The starting design is a 69-residue helical minibinder that lays its first two helices against the target, the hydrogenase maturation factor HypA from the Terrabacteria group.

Target sequence: MHEMGITQGILDASFEAAEAAGAKRIIDIRISVGELTEVVDFALQFAFEALTPGTLAEGATLTVNHVSARSHCNACGEDYEHDRFQMVCPRCDGFDVSLLQGRELQIDSIETEDDVEDDVPSPETAQE

Starting binder sequence: QVSLLSEADLLEWFDFFLEALGEMRKRYSKREARRRLRRFVREFKEWAGELNADIVRAFRRRVERVLNQ

Co-folded model of the target and the binder:
Amino acid sequence: MHEMGITQGILDASFEAAEAAGAKRIIDIRISVGELTEVVDFALQFAFEALTPGTLAEGATLTVNHVSARSHCNACGEDYEHDRFQMVCPRCDGFDVSLLQGRELQIDSIETEDDVEDDVPSPETAQE
Amino acid sequence: QVSLLSEADLLEWFDFFLEALGEMRKRYSKREARRRLRRFVREFKEWAGELNADIVRAFRRRVERVLNQ
Repeated sequence: MHEMGITQGILDASFEAAEAAGAKRIIDIRISVGELTEVVDFALQFAFEALTPGTLAEGATLTVNHVSARSHCNACGEDYEHDRFQMVCPRCDGFDVSLLQGRELQIDSIETEDDVEDDVPSPETAQE
Repeated sequence: QVSLLSEADLLEWFDFFLEALGEMRKRYSKREARRRLRRFVREFKEWAGELNADIVRAFRRRVERVLNQ
């Protein structure tokens, strides 16, 4: 498992964005993690607490938005939540399904201390 | 509930906890690092379920070595 590396990547991207905005301290980092990534939340949190002392993010919180897996059945038109083992539409048993969400691993926003709320970084700047 | 972890998986998790604890010890006191580790081990146990007692005991000894370095 590599939650240390994932967390370091999130922090590196967050530091770059905060420095580009002229911020002196990060107080919160918000991320989205899809159920299908199999990333373990408490491991991210522990890595975050281990890696942030002495950095721009010392004392910051890591806020994780969990994104359920959802799919669309192309046969019957239903959208449904599921786990990684669901292979068919639960309404019609069809196999013609398309994933709508559940693989996210991205920075959504960074909040800084400087009392001026900076614009939320675009998806391009938040990507690893 | 998560099914029981294999012994290899459990040892890998404990290595991760020890690595993170070592990083914490660079900046946190022994007492504060232990407090944070205990919180995350509790969450891990809730997630993982029943753990092999002998491996947990060995892990606790390794934790004390890291905290006392």

On the binder's first helix, Trp13 and Phe16 cover a largely hydrophobic patch around the target's Met1 and Ala43. The target's Phe46 is surrounded by the binder's Phe16, Phe17, Ala20, Met24, Leu37 and Phe40. From the second helix, Phe44 and Trp47 meet the target's Phe42, while Arg36 and Arg39 form salt bridges with the target's Glu49.

All structures and binding effects here are computed, not measured in a lab. Each mutant makes one substitution in the best design so far and is compared with that design.

## Alanine 58 to glutamate

Does changing alanine 58 to glutamate give a stronger binder, a weaker binder or no change? A stronger binder, by prediction. This position is on the binder's third helix, and neither side chain holds a contact with the target, so the contacts don't explain the gain. Glu58 is carried forward.

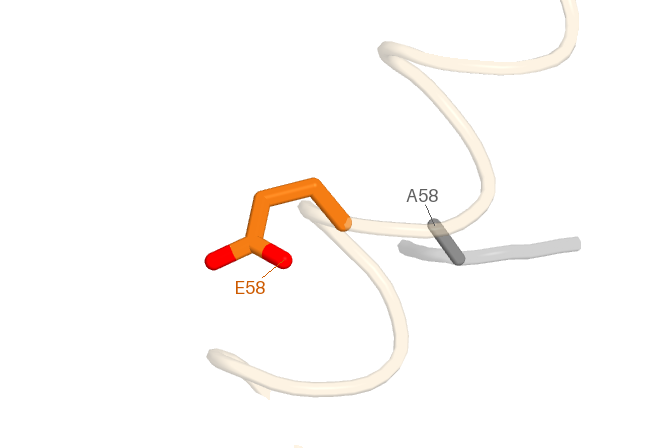
Alanine 58 to glutamate, with the old side chain in gray and the new in orange; target residues, blue in close-ups, are too distant to appear here. The close-ups each come from a single predicted structure, whose polar contacts are dashed; only those that persist from model to model count as bonds in the text.

## Tryptophan 13 to alanine

With tryptophan 13 changed to alanine, is the binder more or less sticky toward the target? It is predicted to be far less sticky. The broad indole ring spans the target's Met1, Val40, Phe42 and Ala43, whereas alanine only grazes Met1. The lost hydrophobic cover probably outweighs a new hydrogen bond from the binder's Arg27 to the backbone of the target's Pro53. Trp13 stays.

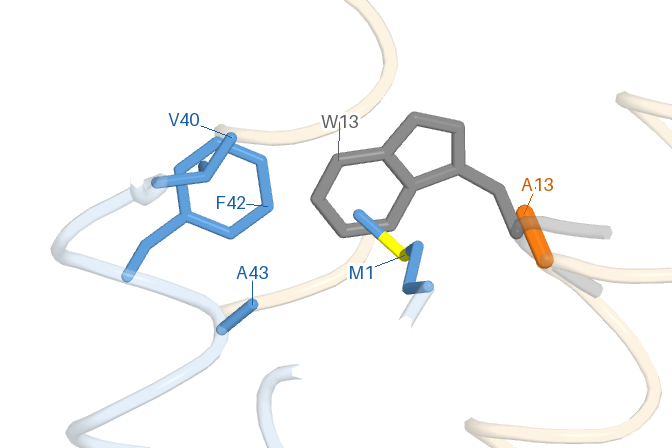
Tryptophan 13 to alanine, beside the target's Met1, Val40, Phe42 and Ala43.

## Phenylalanine 16 to leucine

After changing phenylalanine 16 to leucine, how well does the design bind? Much less well, the prediction says. Leucine still reaches the target's Met1 and Met4 and picks up Glu3, but gives up Ala43, Phe46 and Ala47. The binder's Trp13 also loses the target's Phe42. Hydrophobicity alone seems insufficient here, where a flat ring can bridge two stretches of the target. Phe16 is kept.

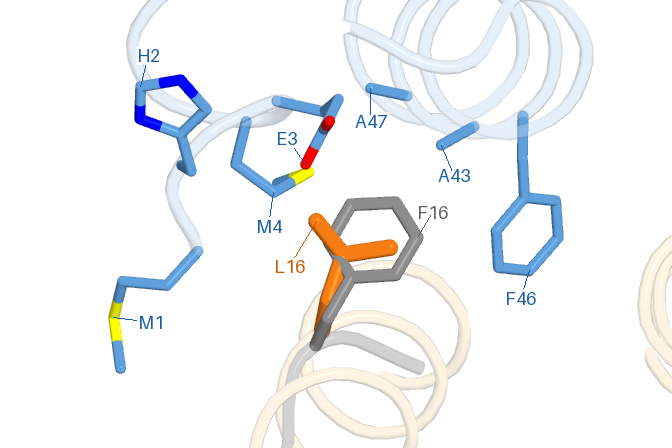
Phenylalanine 16 to leucine, with target residues including Met1, Glu3, Met4, Ala43, Phe46 and Ala47.

## Phenylalanine 44 to tyrosine

How is binding affected by changing phenylalanine 44 to tyrosine? Negatively, as modelled. Either ring rests against the target's Phe42, so the contacts offer no clear cause. The added hydroxyl may be awkward to accommodate in these nonpolar surroundings, and the substitution is dropped.

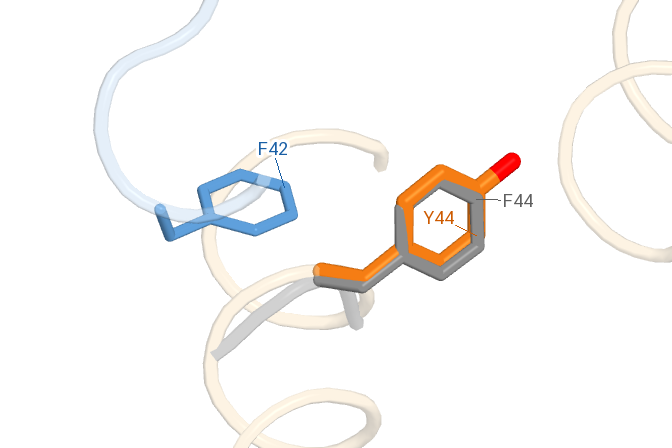
Phenylalanine 44 to tyrosine, next to the target's Phe42.

## Phenylalanine 40 to tryptophan

Where does phenylalanine 40 to tryptophan belong: stronger, weaker or unchanged? Predicted binding is weaker. From the second helix, phenylalanine touches the target's Phe42, Gln45, Phe46 and Glu49. Tryptophan keeps Phe46 and hydrogen-bonds to Glu49, but loses the rest.

The binder's Glu23, Met24 and Leu37 also part from the target's Ala50, Glu49 and Phe46, respectively, which suggests that the larger ring disturbs the fit around it. Phe40 remains.

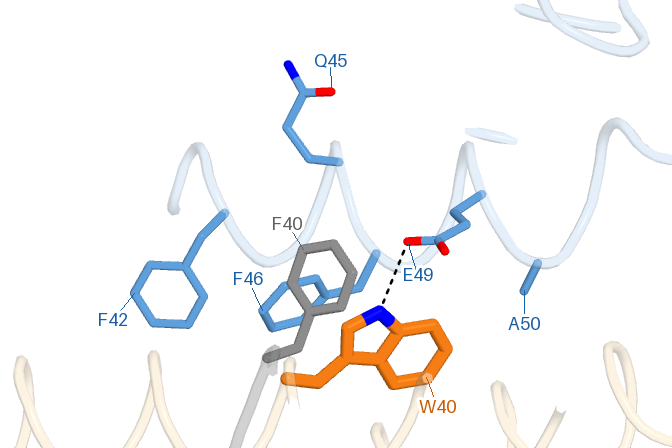
Phenylalanine 40 to tryptophan, among the target's Phe42, Gln45, Phe46, Glu49 and Ala50.

## Leucine 37 to phenylalanine

Does changing leucine 37 to phenylalanine alter how sticky the binder is? Yes, it is computed to be less sticky. Both side chains reach from the second helix to the target's Phe46, so the ring gains no new partner. Extra bulk may crowd this spot, though the contacts alone don't show that. The mutant is set aside.

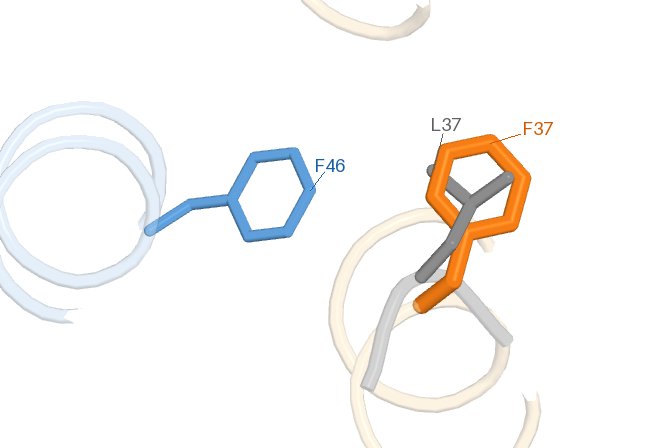
Leucine 37 to phenylalanine, beside the target's Phe46.

## Arginine 39 to threonine

How well does the design bind after changing arginine 39 to threonine? It is expected to bind less well. The long, positively charged arginine pairs with the target's Glu49, while the short, neutral threonine makes no lasting contact. Losing that salt bridge is the likely cost, and Arg39 stays.

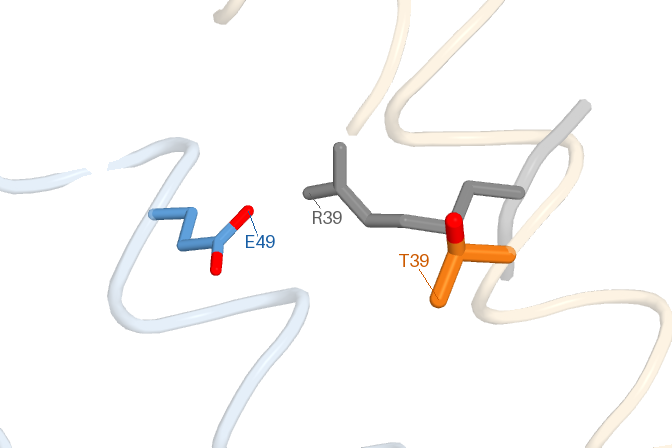
Arginine 39 to threonine, with the target's Glu49.

## Methionine 24 to arginine

What does changing methionine 24 to arginine do to binding? The predicted effect is strongly negative. Methionine lies against the target's Phe46, Glu49 and Ala50. The arginine mutant cannot be placed reliably on the target, so its contacts are unknown. A plausible reading is that a charge is poorly tolerated so close to the target's Phe46. Met24 is kept.

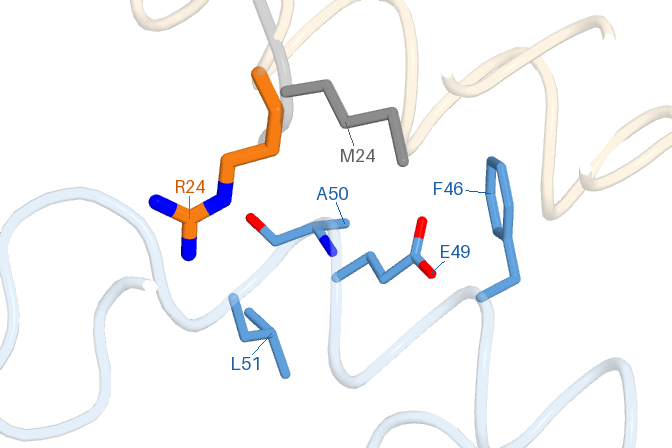
Methionine 24 to arginine, with the target's Phe46, Glu49, Ala50 and Leu51.

## Leucine 21 to tyrosine

Is the binder stronger, weaker or no different with leucine 21 changed to tyrosine? Far stronger, by prediction. Neither residue at this first-helix position keeps in touch with the target, but contacts shift elsewhere. The binder's Glu23 trades the target's Ala50 for Met4, its Arg27 meets the target's Leu51, and its Tyr28 hydrogen-bonds to the backbone of the target's Glu49. Meanwhile, the binder's Phe16 and Phe17 lose the target's Phe46.

The benefit looks indirect, perhaps a change in how the helix settles. Tyr21 joins Glu58 in the best design so far.

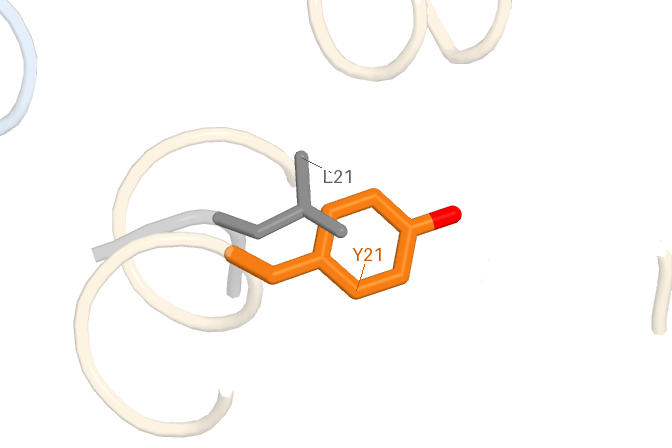
Leucine 21 to tyrosine, with no target residue near enough to show.

## Tryptophan 13 to tyrosine

With tryptophan 13 changed to tyrosine, does the binder gain or lose stickiness? It is predicted to lose it. Tyrosine holds on to the target's Met1 but not Val40, Phe42 or Ala43. Together with the alanine mutant, this suggests that the site needs the breadth of tryptophan's fused rings. Trp13 stays.

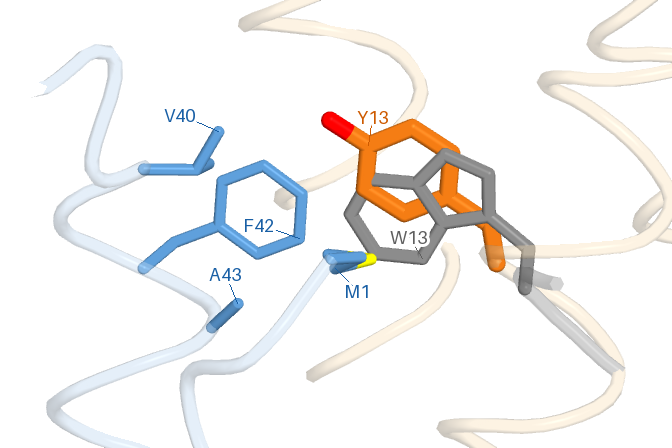
Tryptophan 13 to tyrosine, beside the target's Met1, Val40, Phe42 and Ala43.

## Alanine 20 to methionine

After changing alanine 20 to methionine, how well does the design bind? About as well as before, as modelled. The longer side chain keeps the target's Phe46 and adds Met4. Around the target's Phe46, the binder's Arg39 and Glu43 come into contact as Met24 and Arg36 drop away, and Met24 also loses the target's Glu49. Gains and losses may cancel, and Ala20 remains.

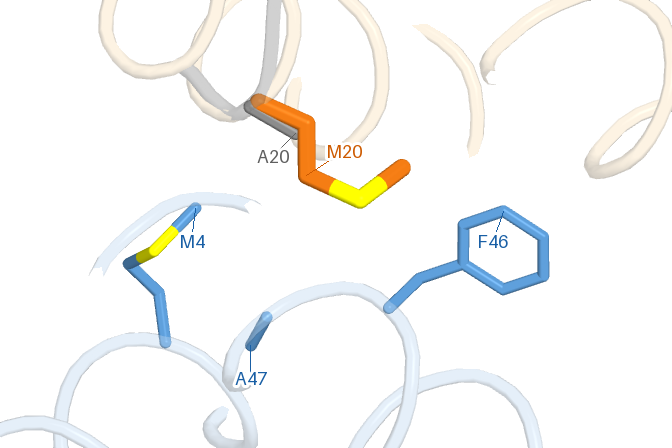
Alanine 20 to methionine, with the target's Met4, Phe46 and Ala47.

## Arginine 36 to asparagine

How is binding affected by changing arginine 36 to asparagine? In the prediction, it isn't, really. Asparagine still touches the target's Phe46 but gives up the salt bridge to Glu49. Elsewhere, the binder's Arg27 gains a hydrogen bond to the backbone of the target's Ala50, and its Glu23 loses the target's Met4. The bridge may be dispensable because the binder's Arg39 can pair with the same glutamate. The substitution is not kept.

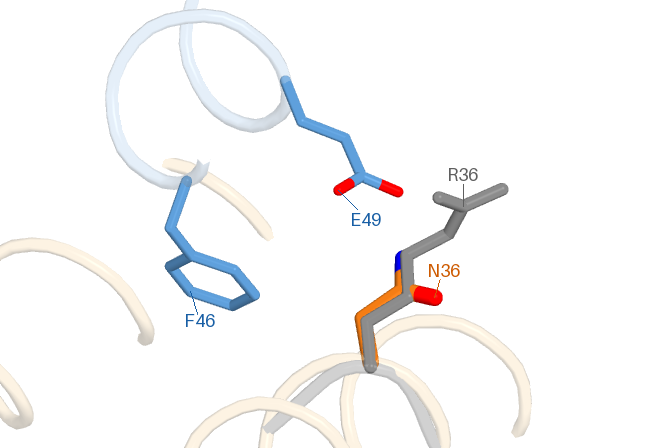
Arginine 36 to asparagine, near the target's Phe46 and Glu49.

## Leucine 37 to glycine

Does leucine 37 to glycine count as stronger, weaker or no change? Computed binding is stronger. Leucine sits against the target's Phe46, which glycine only brushes. However, the binder's Phe16 and Phe17 regain that ring, and its Arg27 hydrogen-bonds to the backbone of the target's Ala50. The binder's Glu23 loses the target's Met4, and its Arg36 keeps only the salt bridge to the target's Glu49.

Since phenylalanine here does worse, less bulk may let the target's Phe46 settle against the binder's first helix, even though glycine usually destabilizes helices. Gly37 is carried forward.

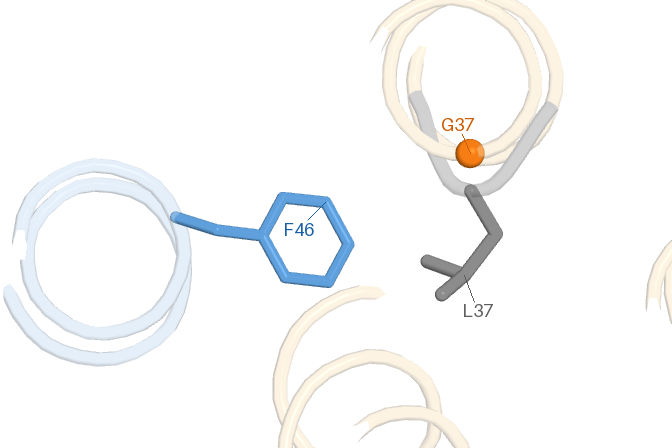
Leucine 37 to glycine, beside the target's Phe46.

## Glutamate 12 to arginine

Is the binder more or less sticky with glutamate 12 changed to arginine? About equally sticky, by prediction. Glutamate on the first helix leans on the target's Met1, while arginine only skims it. Neither forms a salt bridge with the target, which may be why reversing the charge matters so little. Glu12 stays.

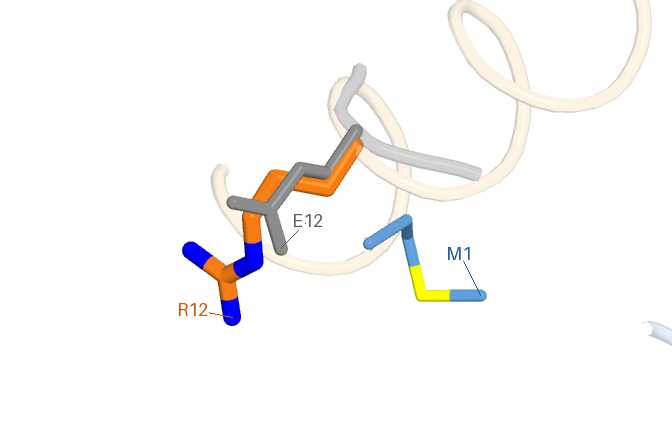
Glutamate 12 to arginine, next to the target's Met1.

## Arginine 27 to glycine

How well does the design bind after changing arginine 27 to glycine? It is expected to bind about as well as before. The hydrogen bond to the backbone of the target's Ala50 disappears, and contact with its Pro53 becomes faint. These interactions at the end of the binder's first helix apparently contribute little. The best design so far is unchanged.

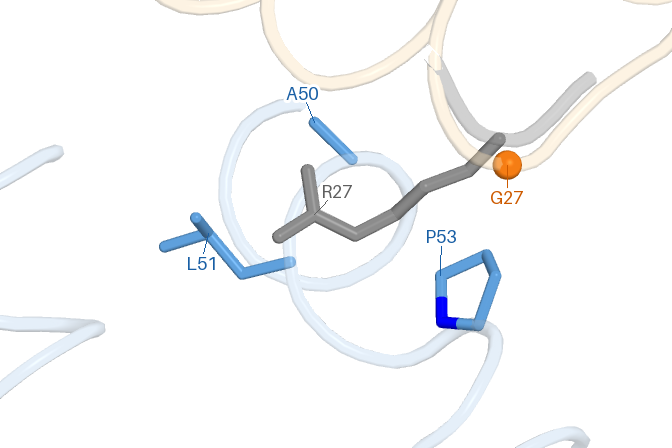
Arginine 27 to glycine, with the target's Ala50, Leu51 and Pro53.

## Arginine 36 to lysine

What effect does changing arginine 36 to lysine have on binding? Essentially none is predicted. Lysine is also long and positively charged, and it preserves the salt bridge to the target's Glu49. With asparagine tolerated too, this position seems undemanding. Arg36 remains.

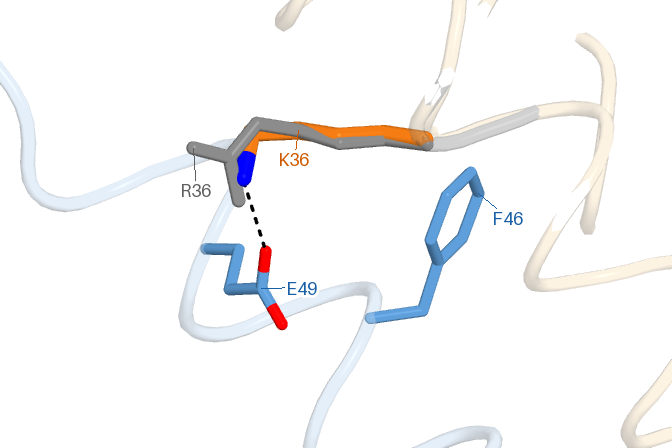
Arginine 36 to lysine, near the target's Phe46 and Glu49.

## Tyrosine 28 to phenylalanine

Does changing tyrosine 28 to phenylalanine leave binding stronger, weaker or the same? About the same, as computed. Without its hydroxyl, this loop residue keeps the target's Pro53 but loses Glu49, including the backbone hydrogen bond. A new hydrogen bond from the binder's Arg27 to the backbone of the target's Pro53 may compensate. Tyr28 is kept.

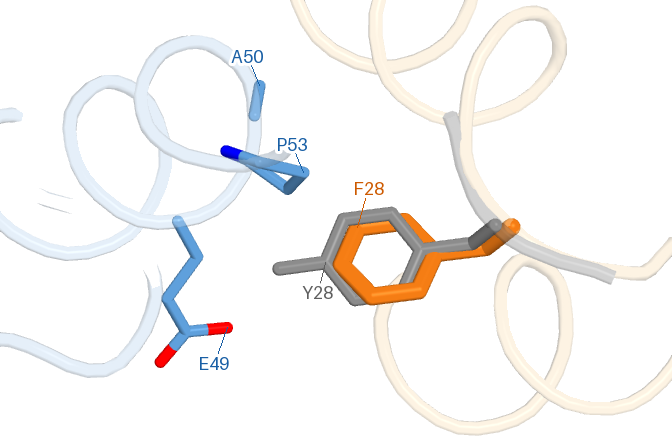
Tyrosine 28 to phenylalanine, with the target's Glu49, Ala50 and Pro53.

## The best design overall

The best design combines alanine 58 to glutamate, leucine 21 to tyrosine and leucine 37 to glycine. It is predicted to bind far better than the starting design, and its interface is modelled with confidence.

Final binder sequence: QVSLLSEADLLEWFDFFLEAYGEMRKRYSKREARRRGRRFVREFKEWAGELNADIVREFRRRVERVLNQ

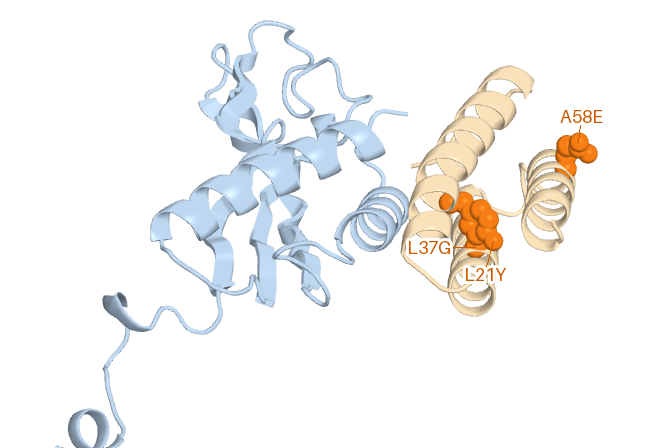
The whole final complex, with the target in pale blue, the binder in pale orange and the side chains that differ from the start as orange spheres.

## What HypA wants from a binder

The predictions favor a closely fitted hydrophobic face over the target's Met1, Phe42, Ala43 and Phe46. On the binder, that means a broad tryptophan at 13, phenylalanines at 16, 40 and 44, and a nonpolar methionine at 24. They also favor arginine at 39, opposite the target's Glu49, and minimal bulk at 37. Tyrosine at 21 and glutamate at 58 help without steadily touching the target, while binder positions 12, 20, 27, 28 and 36 tolerate the substitutions tried.

The same predictions argue against shrinking the binder's side chains at 13 or 16, enlarging those at 37 or 40, adding a hydroxyl at 44, putting arginine at 24 or giving up the salt bridge at 39.